Substitutions in a minibinder against a Bacillales GNAT family protein

The binder covered a largely hydrophobic surface on its target, a GNAT family protein from Bacillales, made up of an exposed β-strand, the following loop and neighboring helices.

Target sequence: MSDCTSVWFGQLVDTHQSLAHEDRAHVFGIFRLEDGIHLGMVDFSTLARDGFHWGRVGYTIHNQHWQNGYGTEAVDLAMRIAFDDLNFQRIEAHINLDNEASVRLVERVGMSYECTREEFIFENDEWVDHLVYVKTKHRR

Starting binder, with 66 residues: SSSSRFLFRYVVLQILKAFRGEEPPDPSNLTPEEMKEAIKEIRELAEDKKSSARIRKRFGIIFVYS

Predicted starting complex, target first:
């Protein structure tokens, strides 16, 4: 047992519990059950509660398994968890204009294009546009 | 890789520890048969609605199926 392995996992668990306790974010590690490969992460950031119950989904899927559909399966399951267990009503994905893989993924999990937000986020010394894709609990 | 296989074994055993209440064996010492039995138990927990929710809440882990 490597000290790095147990420390890494402990930090992952601690970060998840701290953010979820504060309802700031809900972070999930994604593992393939068959052989235990760590496929990546899916997270939900709370944008507003009260009458909104509004969140943002983010994900990172490791490159070697992008084309096997695991990203779609992982995000689809995570979306159901977010609606059913985390009490979100509206979830957005904010996607760089040139990120076609993410667009295809969010479309496969039933999200719909809503708008483009101009100069939405500061990246690499400039403000860049983002696509906004949306899914709501009751629209399903 | 040995590090990713060790990580998965470690994660599986930590989950089972939480449900069994017993200290697990060293991940390096698991036989293939022991690992197959552990995965079978994890699959049963992941397929149960209450157990899978507990895994997510405690560890922040989602399993996907092959």
């Amino acid at each position: 047992m490597s000290d790095c392995t147990s420390v890494w996992f402990g930090q992952l668990v601690d970060t998840h519990q701290s953010l979820a306790h504060e309802d700031r974010a809900h972070v999930f590690g994604i593992f393939r059950l068959e052989d235990g490969i760590h496929l990546g992460m899916v997270d939900f950031s709370t944008l507003a509660r009260d009458g909104f119950h509004w969140g943002r989904v983010g994900y990172t899927i490791h490159n070697q398994h992008w084309q096997n559909g695991y990203g779609t399966e992982a995000v689809d399951l995570a979306m159901r968890i977010a609606f059913d267990d985390l009490n979100f009503q509206r979830i957005e994905a904010h996607i760089n204009l040139d990120n076609e893989a993410s667009v295809r993924l969010v479309e496969r999990v039933g999200m719909s294009y809503e708008c483009t937000r101009e100069e939405f986020i500061f990246e690499n010394d400039e403000w860049v546009d983002h696509l906004v894709y949306v899914k709501t609990k009751h629209r399903r | 890789s040995s590090s990713s296989r060790f990580l998965f074994r470690y994660v599986v055993l930590q989950i089972l520890k939480a449900f069994r209440g017993e200290e697990p064996p060293d991940p390096s010492n698991l036989t293939p048969e022991e690992m197959k039995e552990a995965i079978k138990e994890i699959r049963e927990l992941a397929e149960d609605k209450k157990s899978s929710a507990r895994i997510r809440k405690r560890f922040g882990i989602i399993f996907v199926y092959s």

The binder's short strand paired with the target's backbone from Gly29 to Leu33, while its first helix lay against target Thr5, Trp8 and Phe9. Each step altered the incumbent, the best design so far, and was compared with it. All structures and binding effects here are model predictions, not experimental findings.

Step 1. Arginine in place of Val11, asparagine in place of Arg43 and proline in place of Ile62 made binding far less likely, by the model. No reliable pose emerged. Binder Ile62 had hydrogen-bonded through its backbone to target Gly29 and Phe31. Proline lacks the amide hydrogen for such pairing, making it a plausible culprit.

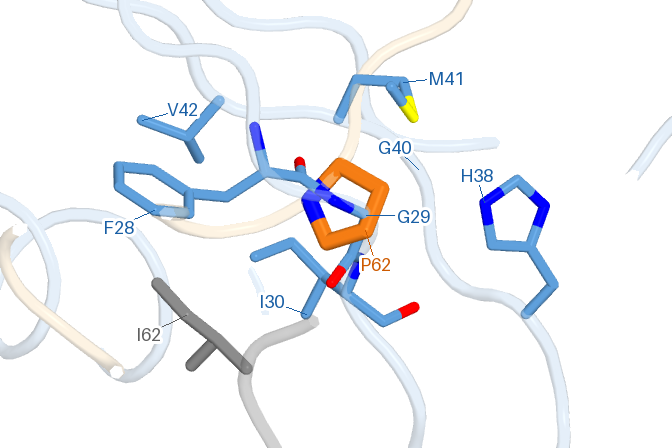
Proline in place of Ile62, overlaid on the earlier pose near target Phe28, Gly29 and Ile30, with the old side chain gray, the new one orange and target residues blue. Throughout, dashed lines are the polar contacts of just the one model drawn; the text follows the consensus of the predictions, so the two can differ.

Step 2. With glycine in place of Phe8, glutamate in place of Ser28 and arginine in place of Ile62, the modelled interface deteriorated sharply, leaving no dependable placement. Ile62 had nestled among target Phe28, Ile30, Leu77, Ala78 and Ile81, where burying a charge would probably be costly. Glycine also removed the ring that met target Asp35 and Gly36.

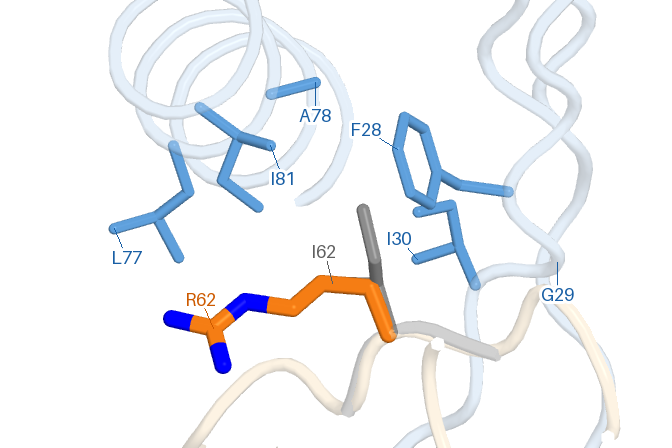
Arginine in place of Ile62, with target Phe28, Ile30, Leu77, Ala78 and Ile81.

Step 3. Arginine in place of both Gln14 and Gly60, with isoleucine in place of Val64, gave what was expected to be a far weaker binder. Its position was uncertain. Gly60 had bonded to the backbone of target Gly29, and a long side chain might obstruct that close approach.

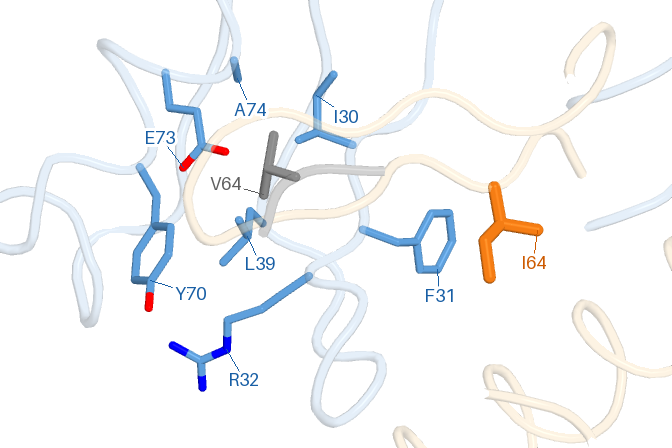
Isoleucine in place of Val64, overlaid on the earlier pose near target Ile30, Leu39, Tyr70 and Ala74.

Step 4. Leucine in place of Phe6, isoleucine in place of Val11 and tyrosine in place of Phe63 improved the modelled interface, and this design became the incumbent. Ile11 kept valine's contact with target Phe9 and also reached Phe31, so its extra carbon may have helped. Tyr63 still lay against target Phe31 and Leu33, while Leu6 only grazed Asp3 and Thr5.

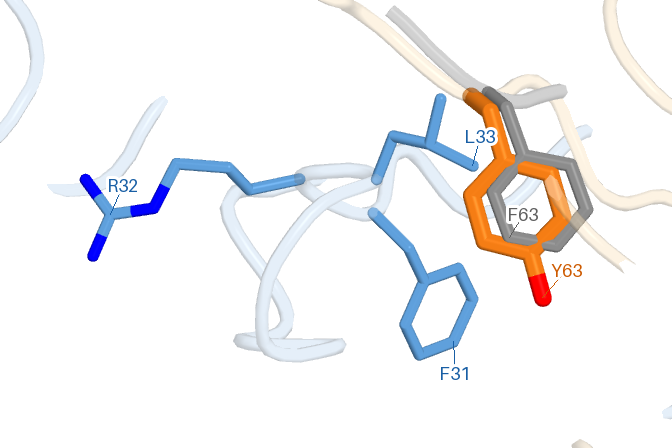
Tyrosine in place of Phe63, beside target Phe31, Arg32 and Leu33.

Step 5. A design with phenylalanine in place of Leu6, leucine in place of Val64 and glutamine in place of Tyr65 was more likely to bind, by the model, and all three substitutions were carried forward. Leu64 preserved the strand pairing and extended to target Leu39, perhaps filling that hydrophobic hollow better. Phe6 touched target Ser2. Gln65 stayed against target Leu33, although binder positions 65 and 66 each lost a backbone hydrogen bond to target Glu73.

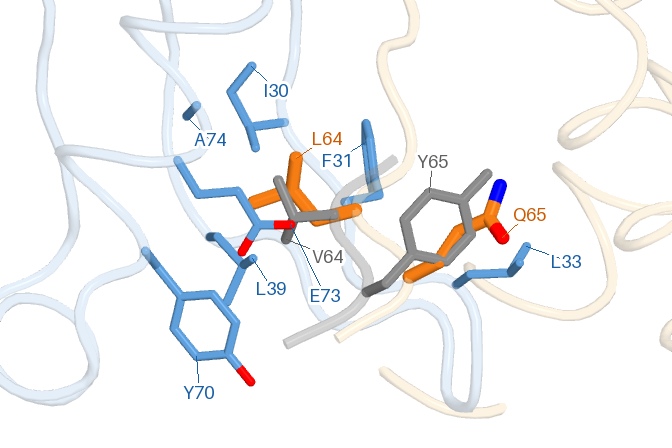
Leucine in place of Val64 and glutamine in place of Tyr65, with target Ile30, Leu33, Leu39 and Glu73.

Step 6. Leucine in place of Ile11 and valine in place of Ile62 made the modelled interface deteriorate severely. Although both were conservative, no convincing complex formed. Shape may explain this: valine shortens the reach into the target's Leu77 and Ile81 pocket, and leucine branches differently beside target Phe9 and Phe31.

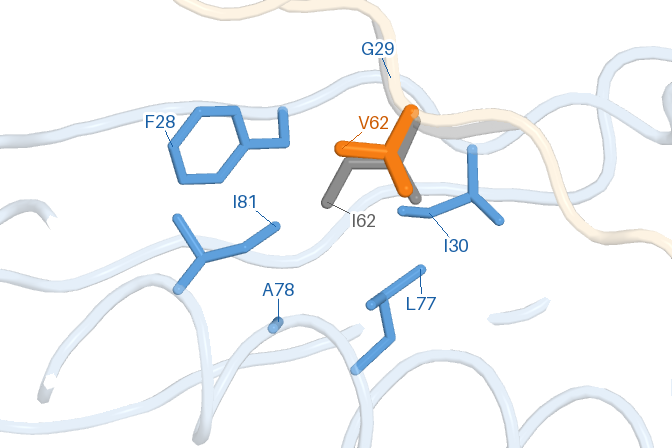
Valine in place of Ile62, with target Phe28, Ile30, Leu77 and Ile81.

Step 7. Methionine in place of Tyr10, asparagine in place of Ser28 and phenylalanine in place of Tyr63 left predicted binding about the same, so the incumbent stayed. Met10 retained target Ser6 and Phe9 and added Thr5, while position 28 remained without a steady partner. Phe63 made the same contacts as tyrosine, suggesting that the hydroxyl contributed little.

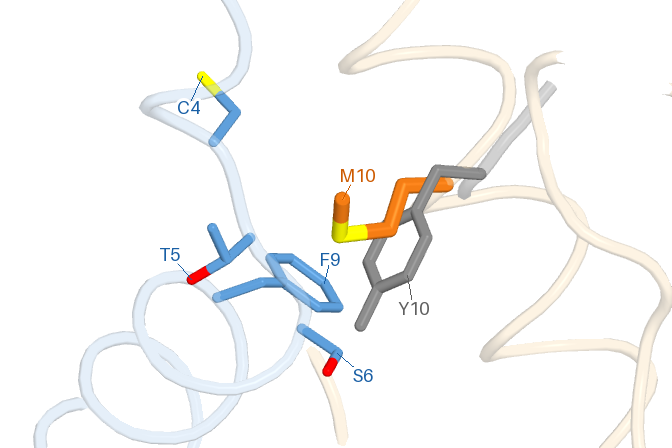
Methionine in place of Tyr10, near target Thr5, Ser6 and Phe9.

Step 8. With aspartate in place of Phe8 and methionine in place of Arg58, the design was expected to be a weaker binder. Asp8 touched target Gly36 but lost Asp35, possibly through reduced size and repulsion between like charges. Met58 kept the hydrogen bond to target Gln17, which used the backbone.

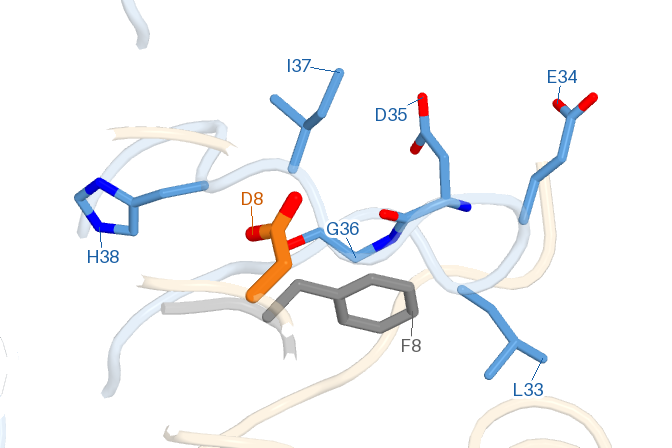
Aspartate in place of Phe8, beside target Glu34, Asp35 and Gly36.

Step 9. Binding became far less likely, by the model, with methionine in place of Phe6, phenylalanine in place of Arg58 and leucine in place of Phe59. The binder could not be placed with confidence. Phe59 had rested on target Phe9 and Val13, and losing its broad aromatic face may have loosened that packing.

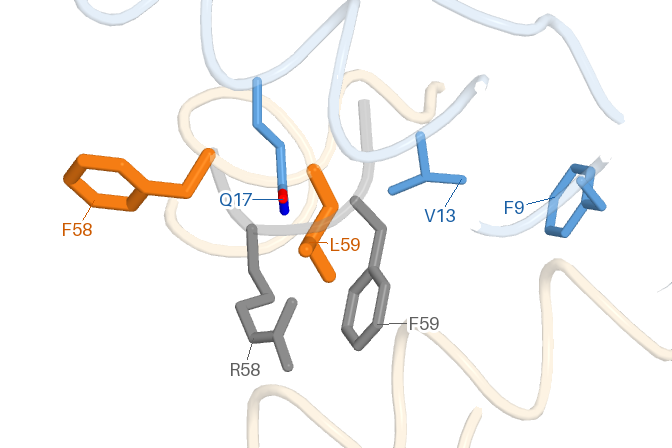
Leucine in place of Phe59 and phenylalanine in place of Arg58, with target Phe9, Val13 and Gln17.

Step 10. Leucine in place of Phe8, glutamate in place of Arg58 and histidine in place of Tyr63 were expected to yield a much weaker binder. No trustworthy pose was found. Histidine's smaller, more polar ring may have covered target Phe31 and Leu33 poorly, though either accompanying substitution could have contributed.

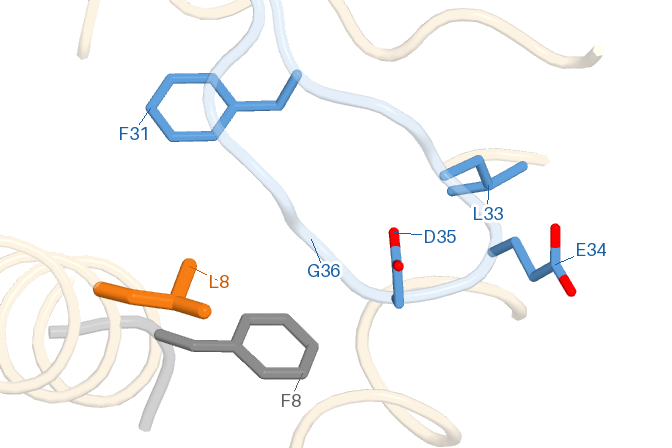
Leucine in place of Phe8, near target Leu33, Asp35 and Gly36.

Step 11. The modelled interface deteriorated greatly with asparagine in place of Ser3, arginine in place of Gly60 and methionine in place of Ser66. The arrangement was unresolved, as with Arg60 in step 3, again suggesting crowding near target Gly29. Methionine also removed the hydroxyl with which Ser66 could hydrogen-bond to target Glu73.

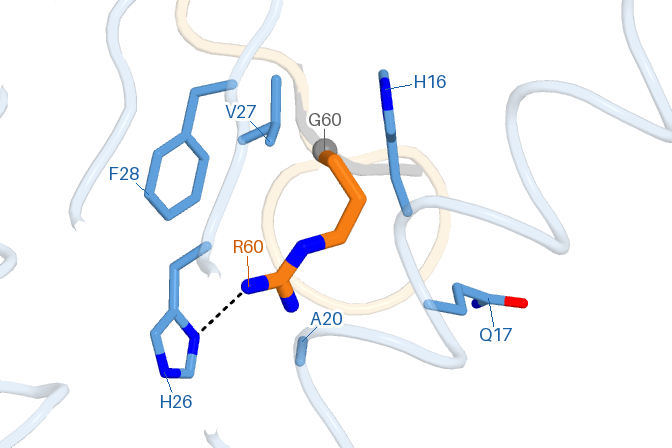
Arginine in place of Gly60, near target His16, Gln17, Val27 and Phe28.

Step 12. Phenylalanine in place of Leu7 and leucine in place of Phe8 made the design less likely to bind, by the model. Phe7 added target Phe31 to its contacts with Thr5 and Trp8, while Leu8 exchanged target Asp35 for Ile37. These contacts did not clearly explain the decline, though a flat ring at position 8 may suit the target's loop better.

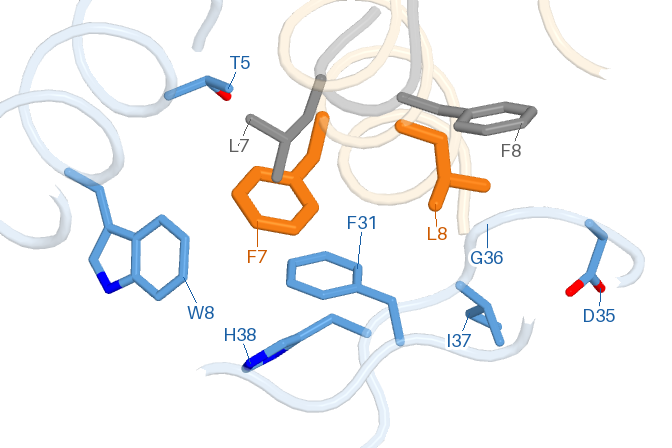
Leucine in place of Phe8 and phenylalanine in place of Leu7, with target Trp8, Phe31, Gly36 and Ile37.

Step 13. Asparagine in place of Phe8, isoleucine in place of Phe59 and tyrosine in place of Ile61 produced what was expected to be a far weaker binder. It had no well-defined pose. Ile61 had fitted against target Phe9 and Phe31, where tyrosine may have been too bulky, and the other substitutions each removed an interface ring.

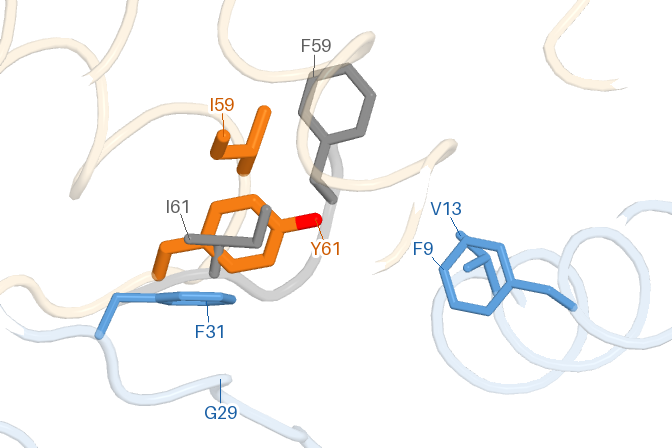
Tyrosine in place of Ile61 and isoleucine in place of Phe59, with target Phe9, Val13 and Phe31.

Step 14. With leucine in place of Ala46 and phenylalanine in place of Tyr63, the modelled interface improved, giving a new incumbent. Alanine had lacked a steady target contact, whereas Leu46 brushed target Leu33, which binder Ile39 now also met. Phe63 kept target Phe31 and Leu33. A snugger hydrophobic enclosure of Leu33 may explain the gain, though neither substitution was tested alone.

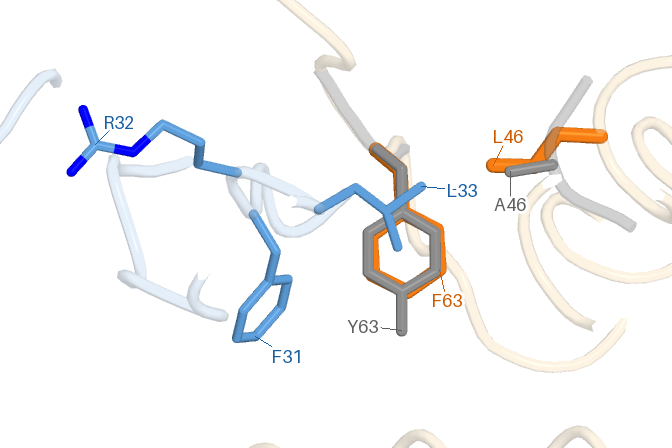
Phenylalanine in place of Tyr63 and leucine in place of Ala46, around target Phe31 and Leu33.

Step 15. Glutamate in place of Phe59 and asparagine in place of Gln65 made binding much less likely, by the model. Glu59 left target Phe9 and only skimmed Gln17, consistent with a charge being ill suited to an aromatic patch. The shorter Asn65 lost target Leu33, and binder Leu7 shifted off target Thr5 and Trp8.

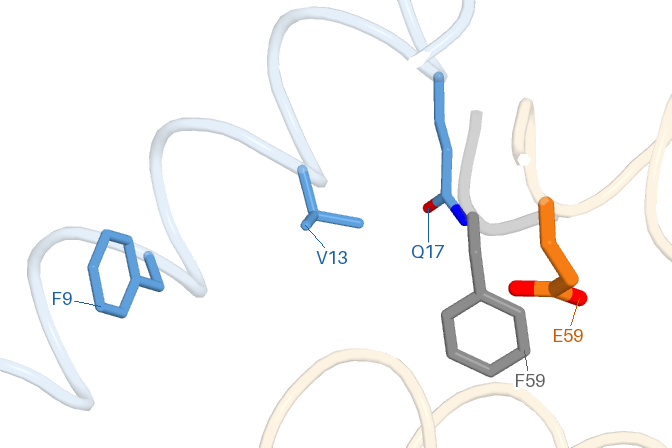
Glutamate in place of Phe59, with target Phe9, Val13 and Gln17.

Step 16. Given tyrosine in place of Leu7 and alanine in place of both Phe63 and Leu64, the design was expected to be a far weaker binder. No credible complex appeared. Alanine can still pair its backbone, so the likelier loss was side-chain packing against target Phe31, Leu33, Ile30 and Leu39.

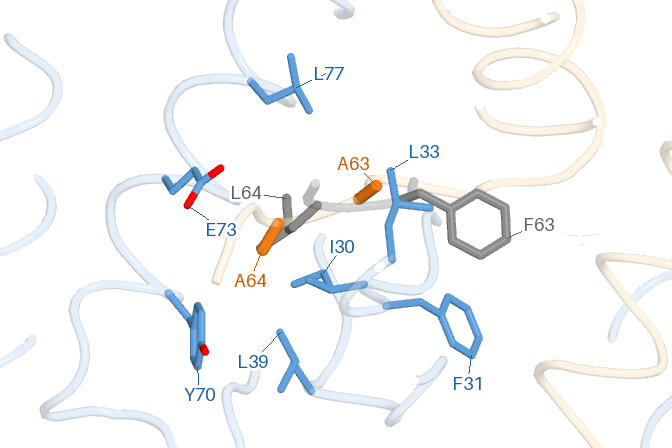
Alanine in place of Leu64 and Phe63, with target Ile30, Phe31, Leu33 and Leu39.

Step 17. Asparagine in place of Tyr10, valine in place of Ile62 and methionine in place of Phe63 caused a large deterioration in the modelled interface. Val62 kept its backbone bonds but no longer reached target Ala78 or Ile81, supporting the idea of an underfilled pocket. Asn10 lost target Phe9. Met63 kept its partners, but binder Ile61 lost Phe9 as well.

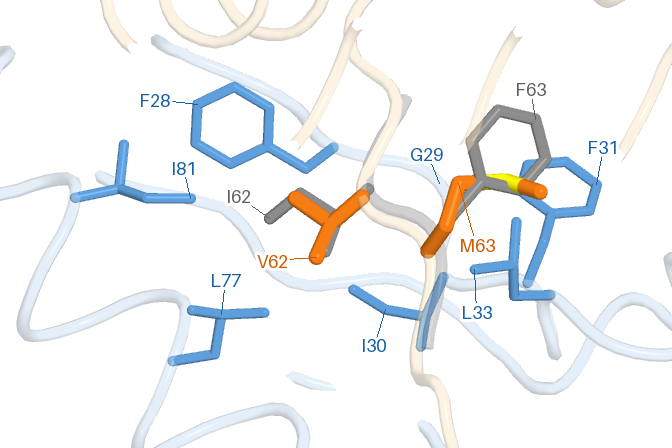
Valine in place of Ile62 and methionine in place of Phe63, with target Ile30, Phe31, Leu77 and Ile81.

The best design came from step 14. It differed from the start at Ile11, Leu46, Leu64 and Gln65, had a confidently predicted interface, and was expected to be a far stronger binder.

Final sequence: SSSSRFLFRYIVLQILKAFRGEEPPDPSNLTPEEMKEAIKEIRELLEDKKSSARIRKRFGIIFLQS

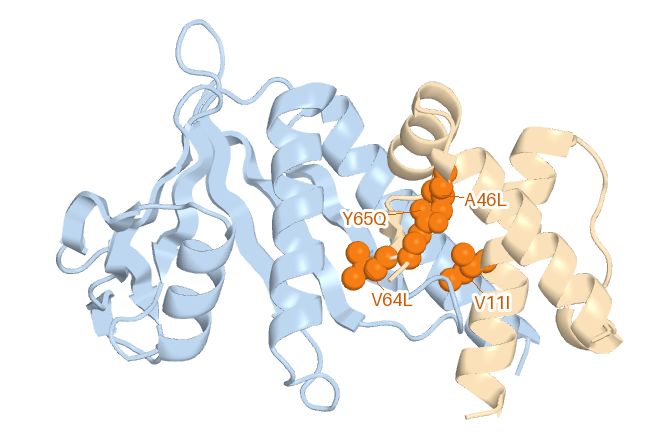
The whole final complex, with the target pale blue, the binder pale orange and side chains differing from the start as orange spheres.

The predictions favored a binder strand paired with target Gly29, Phe31 and Leu33, carrying glycine at 60, isoleucine at 61 and 62, an aromatic ring at 63 and leucine at 64. Around it, they favored Phe59 and Ile11 against target Phe9, Phe8 against the Asp35 loop, and hydrophobic side chains near target Leu33. Binder Arg56 kept a salt bridge to target Asp85 throughout from starting design to final one, but was never varied.

Because substitutions always came in groups, these preferences remain inferences. The predictions argued for avoiding proline, arginine or the shorter valine at 62, arginine at 60, alanines at 63 and 64, and the loss of phenylalanine at 8 or 59.